Researcher: How does a binder hold a surface where greasy leucine, isoleucine and phenylalanine side chains lie among arginines and amides? It has to cover the hydrocarbon while leaving the polar groups with partners or water. Here a 77-residue minibinder faces that problem on a YARHG domain-containing protein from Hyphomicrobiales.

The target sequence, possibly one domain of the protein: MADQPCDQLWQQRNSIFKAGGYCFRTPRAIAAFGNAGCKYDNILDVPLSARDRQVVNDIQRIERIKACPR

The starting binder: MSLKEEFLELLKRVLKEYDLEFAFEKAEEFVKEIEDEDEMLEKAKEFYEEIAKRSEKASEEMLETMINDVELLLNPD

Predicted structure:
């Protein structure tokens, strides 16, 4: 995970939010994942399992360490 | 809901997750001090430091959780 490119980390993190029903706001995320059937406009409201929350946290930490662009 | 109100809700969720509900009023005080959204990340760090002085439950994991959630709030995809 730590040696993955920033775009791959971004895609992995947001695929979790896509599966959770997040309604993406940026053109990049909408193009990559689409919003069909989305349920949550606030990203913090997306229900994540404990496992998925830990994966998201780990990816965010790595993105921060790598200084990935947002 | 305003960004400040979302930030307060974020702080309360994290406090509850770590059994620190006694600090809800302190969270309200910290959020009132924010003049713009650029301060939110630093205010979250200051808040953590204040709570960590009073409770060992305010762990480094709690700080990381707060930082991650603030980043999601400020830069949603």
């Amino acid at each position: 995970m730590a040696d993955q490119p920033c775009d791959q980390l971004w895609q992995q993190r947001n695929s979790i939010f896509k599966a959770g029903g997040y309604c993406f706001r940026t053109p990049r995320a909408i193009a990559a994942f689409g919003n069909a059937g989305c349920k949550y406009d606030n990203i913090l409201d997306v229900p994540l399992s404990a496992r998925d929350r830990q994966v998201v946290n780990d990816i965010q930490r790595i993105e921060r360490i790598k200084a990935c662009p947002r | 809901m305003s960004l400040k109100e979302e930030f307060l809700e974020l702080l309360k969720r994290v406090l509850k997750e770590y059994d620190l509900e006694f600090a809800f009023e302190k969270a309200e005080e910290f959020v009132k001090e924010i003049e713009d959204e650029d301060e939110m990340l630093e205010k979250a760090k200051e808040f953590y430091e204040e709570i960590a002085k009073r409770s060992e439950k305010a762990s480094e994991e709690m700080l990381e959780t707060m930082i991650n959630d603030v980043e999601l709030l400020l830069n949603p995809d």

Modeller: All structures and outcomes here are computed rather than measured, with binding inferred from models of the complex. At the start, the binder's first helix meets target Leu44, Asp45 and Arg53. Its fourth helix lies across target Phe17, Ile43, Leu44 and Gln60, and its terminal Asp77 reaches target Trp10, Arg25 and Thr26.

Researcher: After E17A+E56K+D69N, does binding go down?

Modeller: Yes, predicted binding falls sharply. Binder Glu17 and Asp69 both form salt bridges with target Arg53, and this candidate removes both charges, while Glu56 has no steady contact to lose. No reliable pose emerges, so the cause is uncertain.

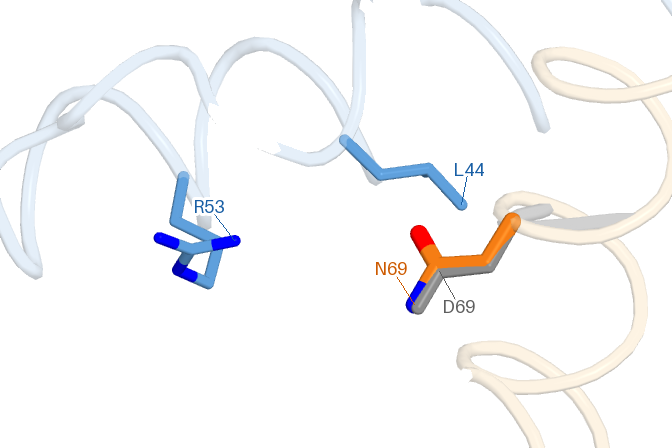
D69N beside target Leu44 and Arg53, with the old side chain gray, the new one orange and target residues blue. Throughout, dashed lines are the polar contacts of just the one model drawn; the text goes by what most predictions agree on, which may be fewer bonds.

Researcher: If the parent sequence, meaning the best so far, acquires E6M+L10F+R13H, which way does binding move?

Modeller: Steeply downward, the prediction says. In the first helix, binder Leu10 rests on target Leu44, while binder Arg13 bonds to that residue's backbone and pairs with target Asp45. Histidine is shorter and mostly neutral, so it may manage neither job, but the complex is too uncertain to tell.

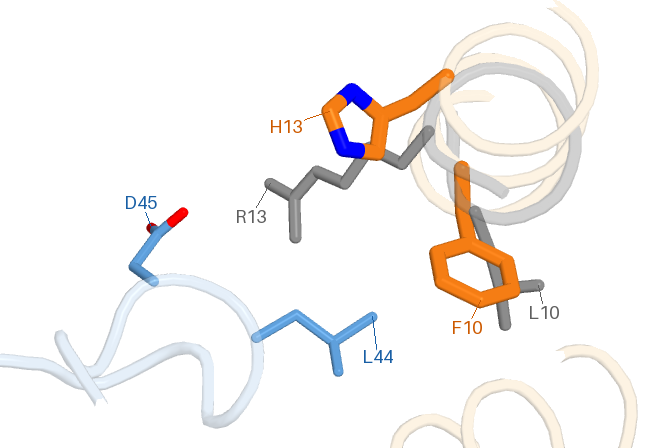
R13H and L10F with target Leu44 and Asp45.

Researcher: Suppose E17K+L73F+D77M goes in. What happens?

Modeller: Predicted binding decreases. Binder Lys17 puts a positive charge near target Arg53, and Phe73 gives up leucine's packing against target Leu44. Binder Met77 gains aromatic neighbours but loses the hydrogen bonds to target Trp10 and Asn14 and the salt bridge to target Arg13. The added packing apparently cannot cover those losses.

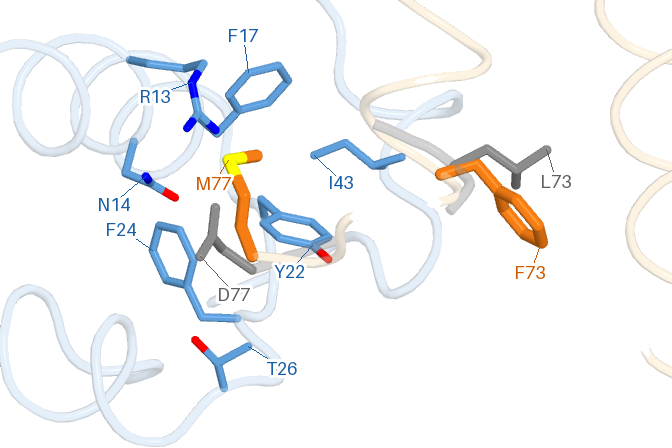
D77M and L73F among target Arg13, Asn14, Phe17, Tyr22, Phe24 and Ile43.

Researcher: Would T65Q+N75D bind better or worse than the parent sequence?

Modeller: Worse, as modelled. Both fourth-helix positions go from glancing contacts to polar bonds, Gln65 with target Asn57 and Asp75 with target Arg70. Binder Glu64 loses packing against target Arg61 but gains a salt bridge, so the contacts don't explain the decline.

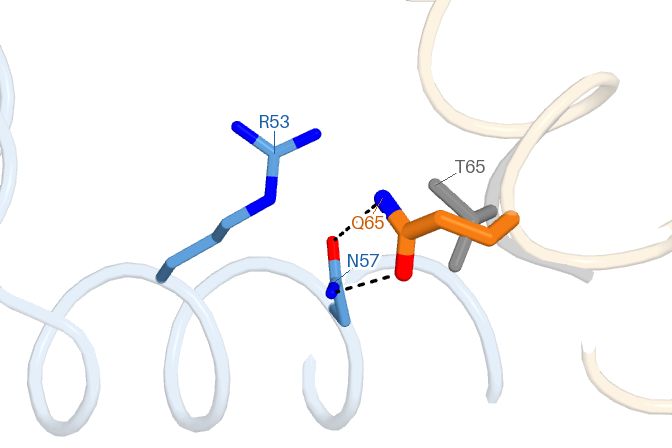
T65Q near target Arg53 and Asn57.

Researcher: Is E17A+T65I+D69N an improvement?

Modeller: No, it is a predicted step backward. Binder Ala17 and Asn69 cannot form salt bridges with target Arg53, although Asn69 still lies against target Leu44. Binder Ile65 finds no steady partner, so nothing appears to compensate. The starting design remains the parent sequence.

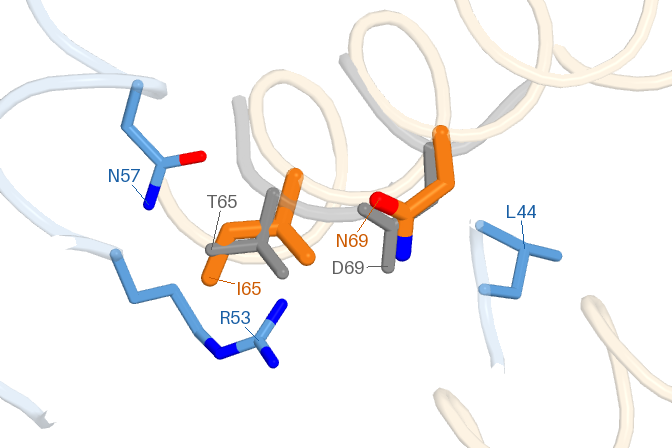
D69N and T65I with target Leu44, Arg53 and Asn57.

Researcher: Would E9D+E35K+D77S tighten or loosen the grip?

Modeller: Tighten it, in the prediction, and this becomes the parent sequence. Binder Ser77 loses the salt bridge to target Arg13 but keeps the hydrogen bonds to target Trp10 and Asn14 and the backbone pairing with Arg25 and Thr26. A small hydroxyl side chain may fit there more comfortably. Binder Asp9 only grazes target Asn42 and Lys35 has no steady contact, though neither can be ruled out.

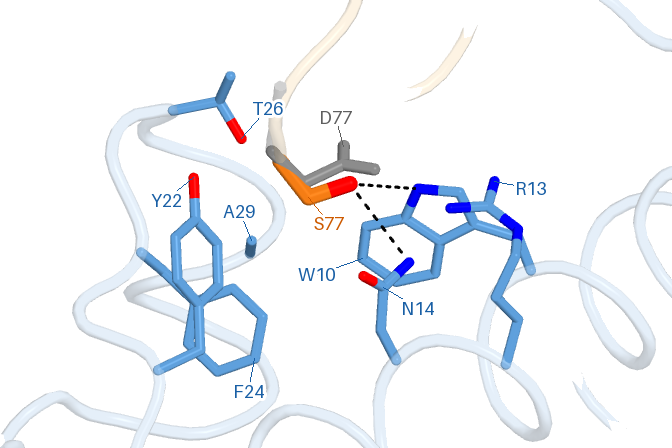
D77S among target Trp10, Arg13, Asn14, Phe24 and Thr26.

Researcher: Does binding drop after L10M+D69N+L72M?

Modeller: Yes, modelled binding drops a long way, and the binder shifts. Its Leu72 touches target Phe17, Ile43 and Gln60, whereas Met72 keeps only Phe17. Binder Met10 and Asn69 stay against target Leu44, but both salt bridges to target Arg53 disappear, as does binder Arg13's bond to the target backbone. The displacement may matter more than any one side chain.

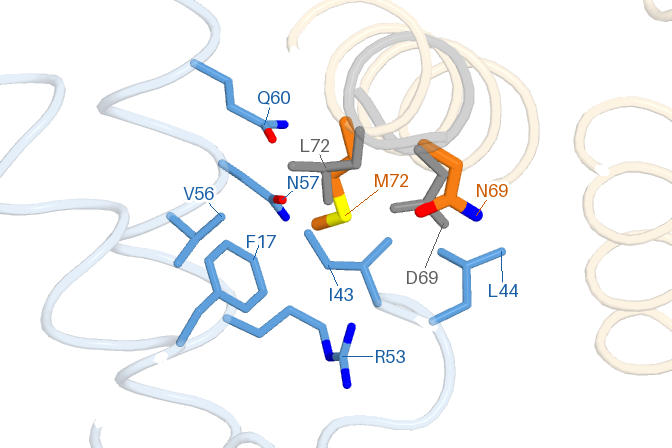
L72M and D69N with target Phe17, Ile43, Leu44, Arg53 and Gln60.

Researcher: Where would binding move if the parent sequence took on E6M+L20A+L72M?

Modeller: Downward is the expectation. Binder Met72 trades target Ile43 for Leu44, while binder Glu17 loses its salt bridge and Asn68 its hydrogen bond to target Arg64. Binder positions 6 and 20 have no steady target contact before or after. Trimming the loop's Leu20 might disturb the binder's own fold, but that is conjecture.

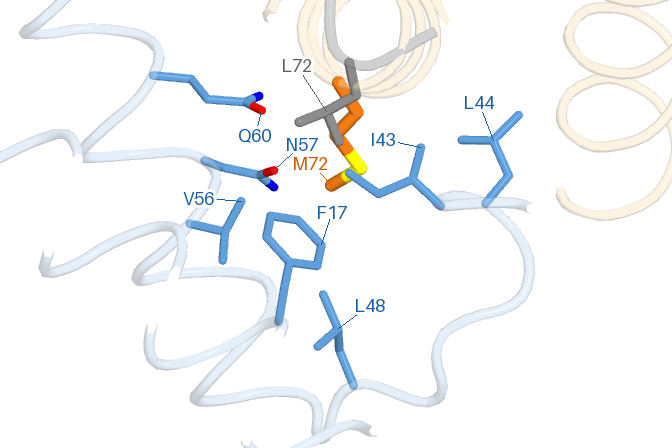
L72M amid target Phe17, Ile43, Leu44 and Gln60.

Researcher: What happens to binding with D69N+L73I+P76A?

Modeller: Computed binding increases, and all three mutations carry forward. Binder Ile73 settles against target Leu44, where Leu73 has no steady contact in the parent sequence. Binder Ala76 packs against target Ile43, whereas proline only brushes Tyr22 and Thr26, and binder Asp9 gains a hydrogen bond to target Asn42. Both salt bridges to target Arg53 go, suggesting that a better fit elsewhere can outweigh them.

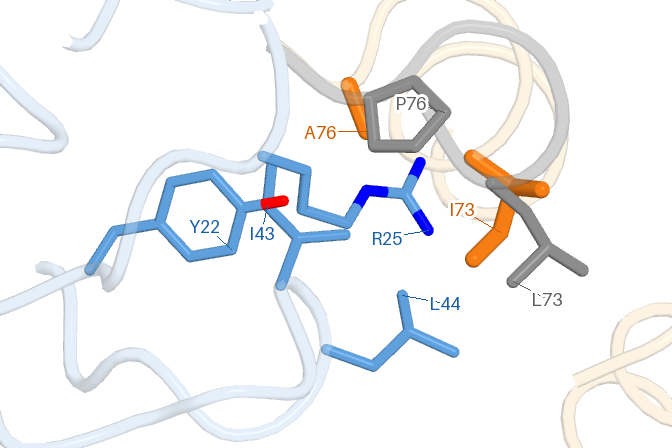
P76A and L73I beside target Tyr22, Arg25, Ile43 and Leu44.

Researcher: Does E37Y+I73V+N75I bind better or worse than this new parent sequence?

Modeller: Far worse, by prediction. The shorter binder Val73 touches target Ile43 instead of Leu44. Binder Ile75 stays against target Arg13 but lacks the amide that bonds to target Gln60. Either loss could matter, while Tyr37, in the binder's third helix, makes no steady contact.

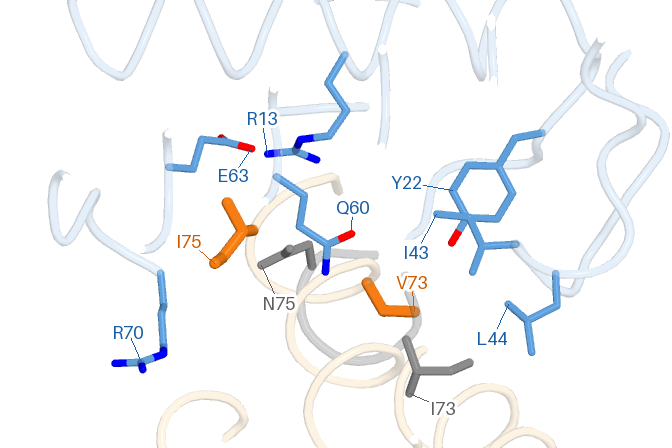
N75I and I73V with target Arg13, Ile43, Leu44 and Gln60.

Researcher: Does E6M+L72M improve on the parent sequence?

Modeller: Yes, it is a predicted improvement, and both are kept. Binder Met72 retains target Phe17 and Leu44, adds Ile43, and bonds through its backbone to Gln60. Binder Met6 gives up a salt bridge to target Arg25, while binder Glu71 and Asn75 engage target Arg70. Flexible methionine may suit this patch, but both mutations also appear in losing candidates, so their value seems to depend on the surrounding sequence.

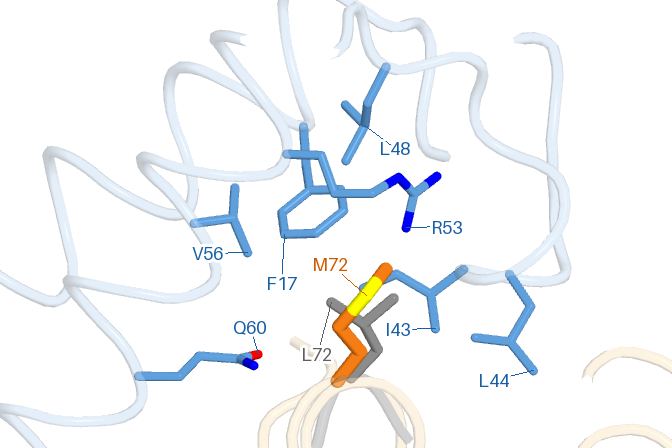
L72M against target Phe17, Ile43, Leu44 and Gln60.

Researcher: Is the grip tighter or looser with R13K+I73Y+N75D?

Modeller: Much looser, as computed. Binder Lys13 keeps the salt bridge to target Asp45 but loses arginine's bond to the Leu44 backbone, so charge alone may not suffice. Binder Tyr73 leaves target Leu44 and only skims Ile43. Binder Asp75 touches target Arg70 but loses the hydrogen bonds to it and to target Arg13.

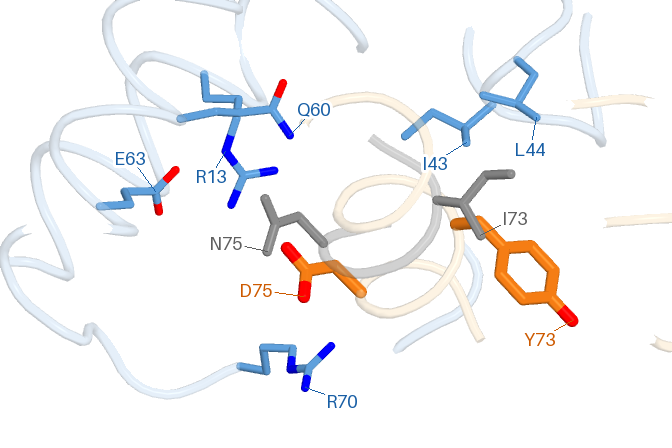
N75D and I73Y near target Arg13, Ile43, Leu44 and Arg70.

Researcher: With R13N+N68T+S77L, does binding fall?

Modeller: Yes, it is predicted to fall heavily, with no dependable placement of the binder. The mutations reach three contact areas: binder Arg13 at target Leu44 and Asp45, Asn68 at target Asn57 and Gln60, and Ser77 at target Trp10. Asparagine lacks arginine's reach and leucine lacks serine's hydroxyl, but their effects cannot be separated.

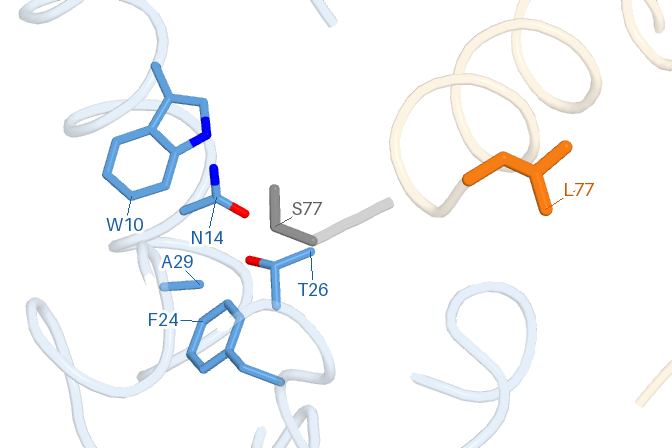
S77L, laid onto the parent sequence's pose, with target Trp10, Asn14, Phe24 and Thr26.

Researcher: If the parent sequence gains E71V+M72H+L74F, which direction does binding take?

Modeller: Strongly downward, in the model. Valine cannot reproduce binder Glu71's salt bridges to target Arg64 and Arg70, and histidine brings polarity where Met72 covers the target's hydrophobic patch. Binder Leu74, which leans on target Arg70, also gives way to a ring. These are plausible costs, though no trustworthy pose confirms them.

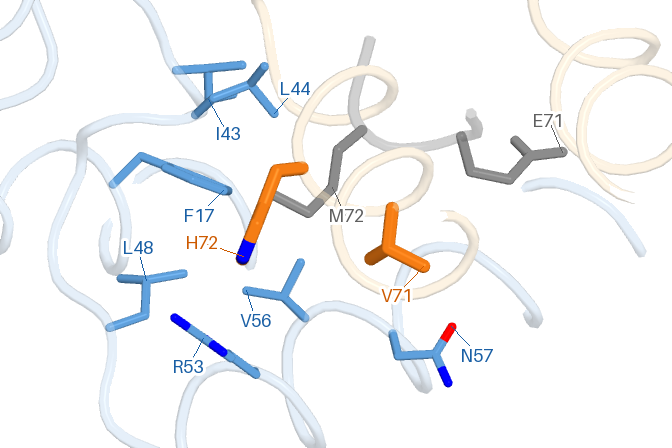
M72H and E71V with target Phe17, Ile43, Leu44 and Asn57.

Researcher: Say D9N+L74F+N75Q is introduced. What follows?

Modeller: Expected binding decreases greatly, and the pose is unresolved. In the parent sequence, Asp9 bonds to target Asn42, Leu74 touches target Arg70, and Asn75 bonds to target Arg13 and Arg70. Two of the mutations look conservative, but hydrogen bonds are sensitive to charge and length. L74F is also suspect, though it never appears alone.

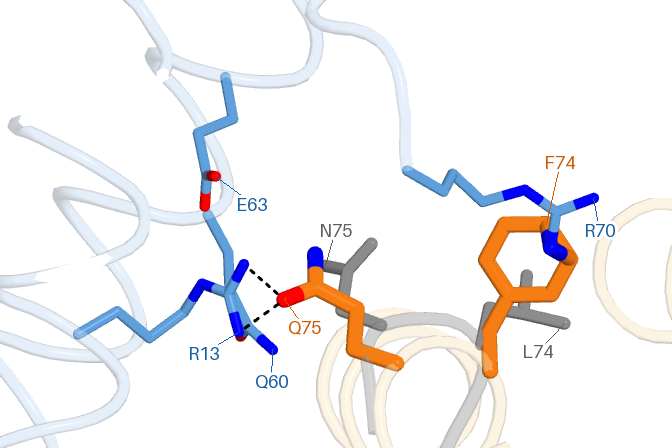
N75Q and L74F beside target Arg13, Gln60, Glu63 and Arg70.

Researcher: Would L11M+K45L+S77D bind better or worse?

Modeller: Much worse, according to the prediction. Binder Asp77 makes plenty of contacts, but bonds to the backbone of target Arg25 and Thr26 through its side chain, replacing Ser77's backbone-to-backbone pairing. Binder Glu71 also loses target Arg70. That rearrangement may be costly, although binder positions 11 and 45, both off the interface, could act through the fold.

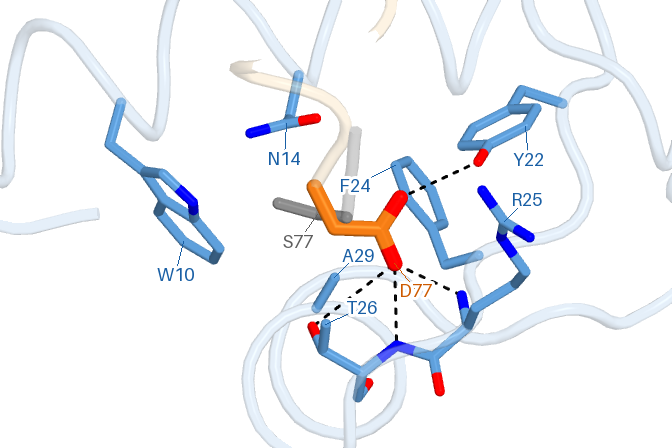
S77D among target Trp10, Tyr22, Phe24, Arg25 and Thr26.

Researcher: Is L3K+L15A+N68L an advance on the parent sequence?

Modeller: Yes, a predicted advance, and it becomes the parent sequence. Binder Leu68 keeps the packing against target Asn57 but loses a backbone bond to Gln60. Binder Lys3 and Ala15 have no steady target contact, yet Met1 now meets target Arg25, Asp41 and Asn42. The amino terminus may be settling differently, but no single mutation can take the credit.

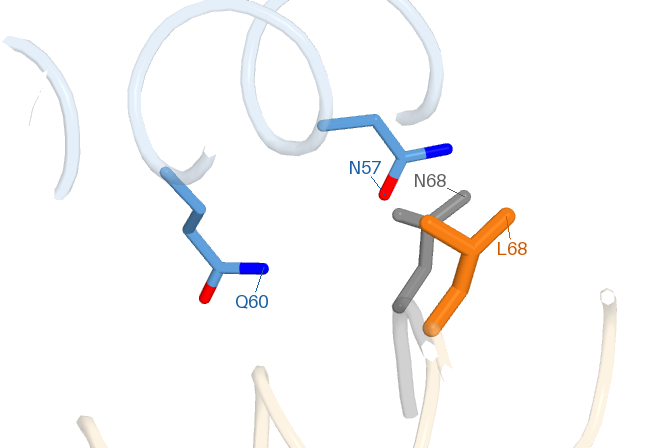
N68L with target Asn57 and Gln60.

Researcher: Would D9W+I73Y+L74N tighten the hold or loosen it?

Modeller: Loosen it greatly, as modelled, leaving no credible pose. Large rings replace binder Asp9, which bonds to target Asn42, and Ile73, which fits against target Leu44. Binder Asn74 also offers target Arg70 less hydrocarbon than leucine does. Crowding is one possible explanation.

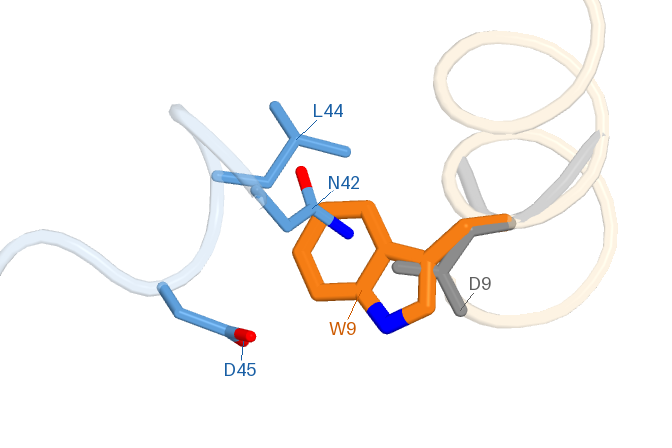
D9W, laid onto the parent sequence's pose, near target Asn42, Leu44 and Asp45.

Researcher: After D9P+N69L, is binding lower?

Modeller: Yes, predicted binding goes down. Binder Pro9 loses the hydrogen bond to target Asn42 and, lacking a backbone NH, may strain the first helix. Binder Leu69 touches target Leu44 as asparagine does, while binder Asn75 shifts its packing from target Arg13 to Gln60.

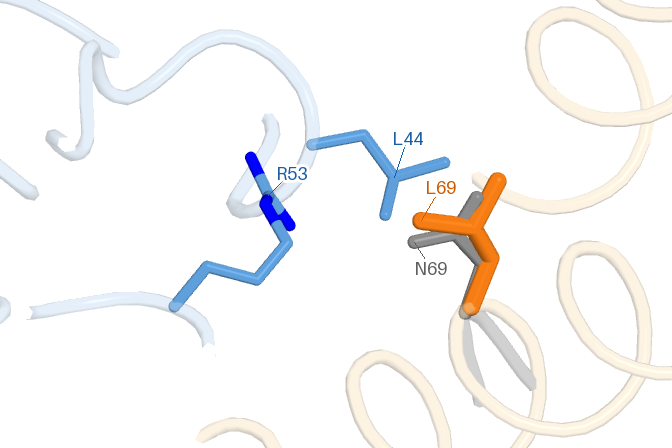
N69L beside target Leu44 and Arg53.

Researcher: Which design comes out best overall?

Modeller: The one that accumulates E9D+E35K+D77S, D69N+L73I+P76A, E6M+L72M and L3K+L15A+N68L. Its predicted binding is far better than the starting design's, and its interface is modelled with confidence.

Its sequence: MSKKEMFLDLLKRVAKEYDLEFAFEKAEEFVKEIKDEDEMLEKAKEFYEEIAKRSEKASEEMLETMILNVEMILNAS

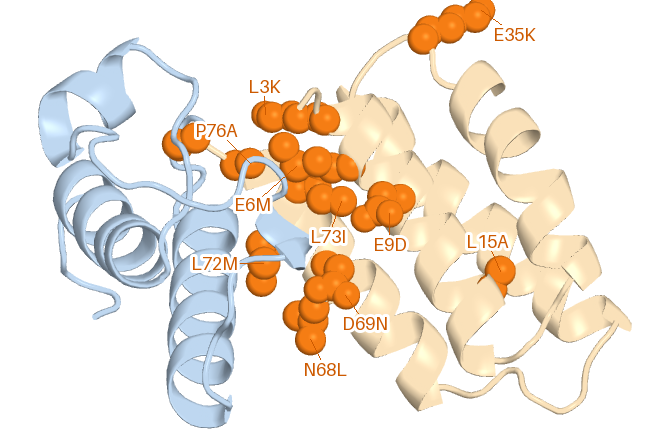
The whole final complex, with the target pale blue, the binder pale orange and side chains that differ from the start as orange spheres.

Researcher: So what does this target want from a binder?

Modeller: The predictions favor nonaromatic cover for the hydrophobic patch. Binder Met72 lies on target Phe17 and Ile43, Met6 and Ala76 also meet target Ile43, and Leu10, Asn69 and Ile73 surround target Leu44. Binder leucines 68 and 74 rest against target Asn57 and Arg70.

Around that patch they favor well-placed polar groups: binder Arg13 for target Asp45 and the Leu44 backbone, Asp9 for target Asn42, Glu71 for target Arg64 and Arg70, and Asn75 for target Arg13 and Gln60. At the binder's end they favor a small Ser77, bonding to target Trp10 while its backbone pairs with Arg25 and Thr26. Salt bridges to target Arg53 appear dispensable when other contacts compensate.

Because the mutations come in groups, the warnings are inferences. On the binder, the predictions disfavor aromatic rings at 73 and 74, valine at 73, replacing Arg13 or Asn75, proline or tryptophan at 9, and a bulky or acidic residue in place of Ser77.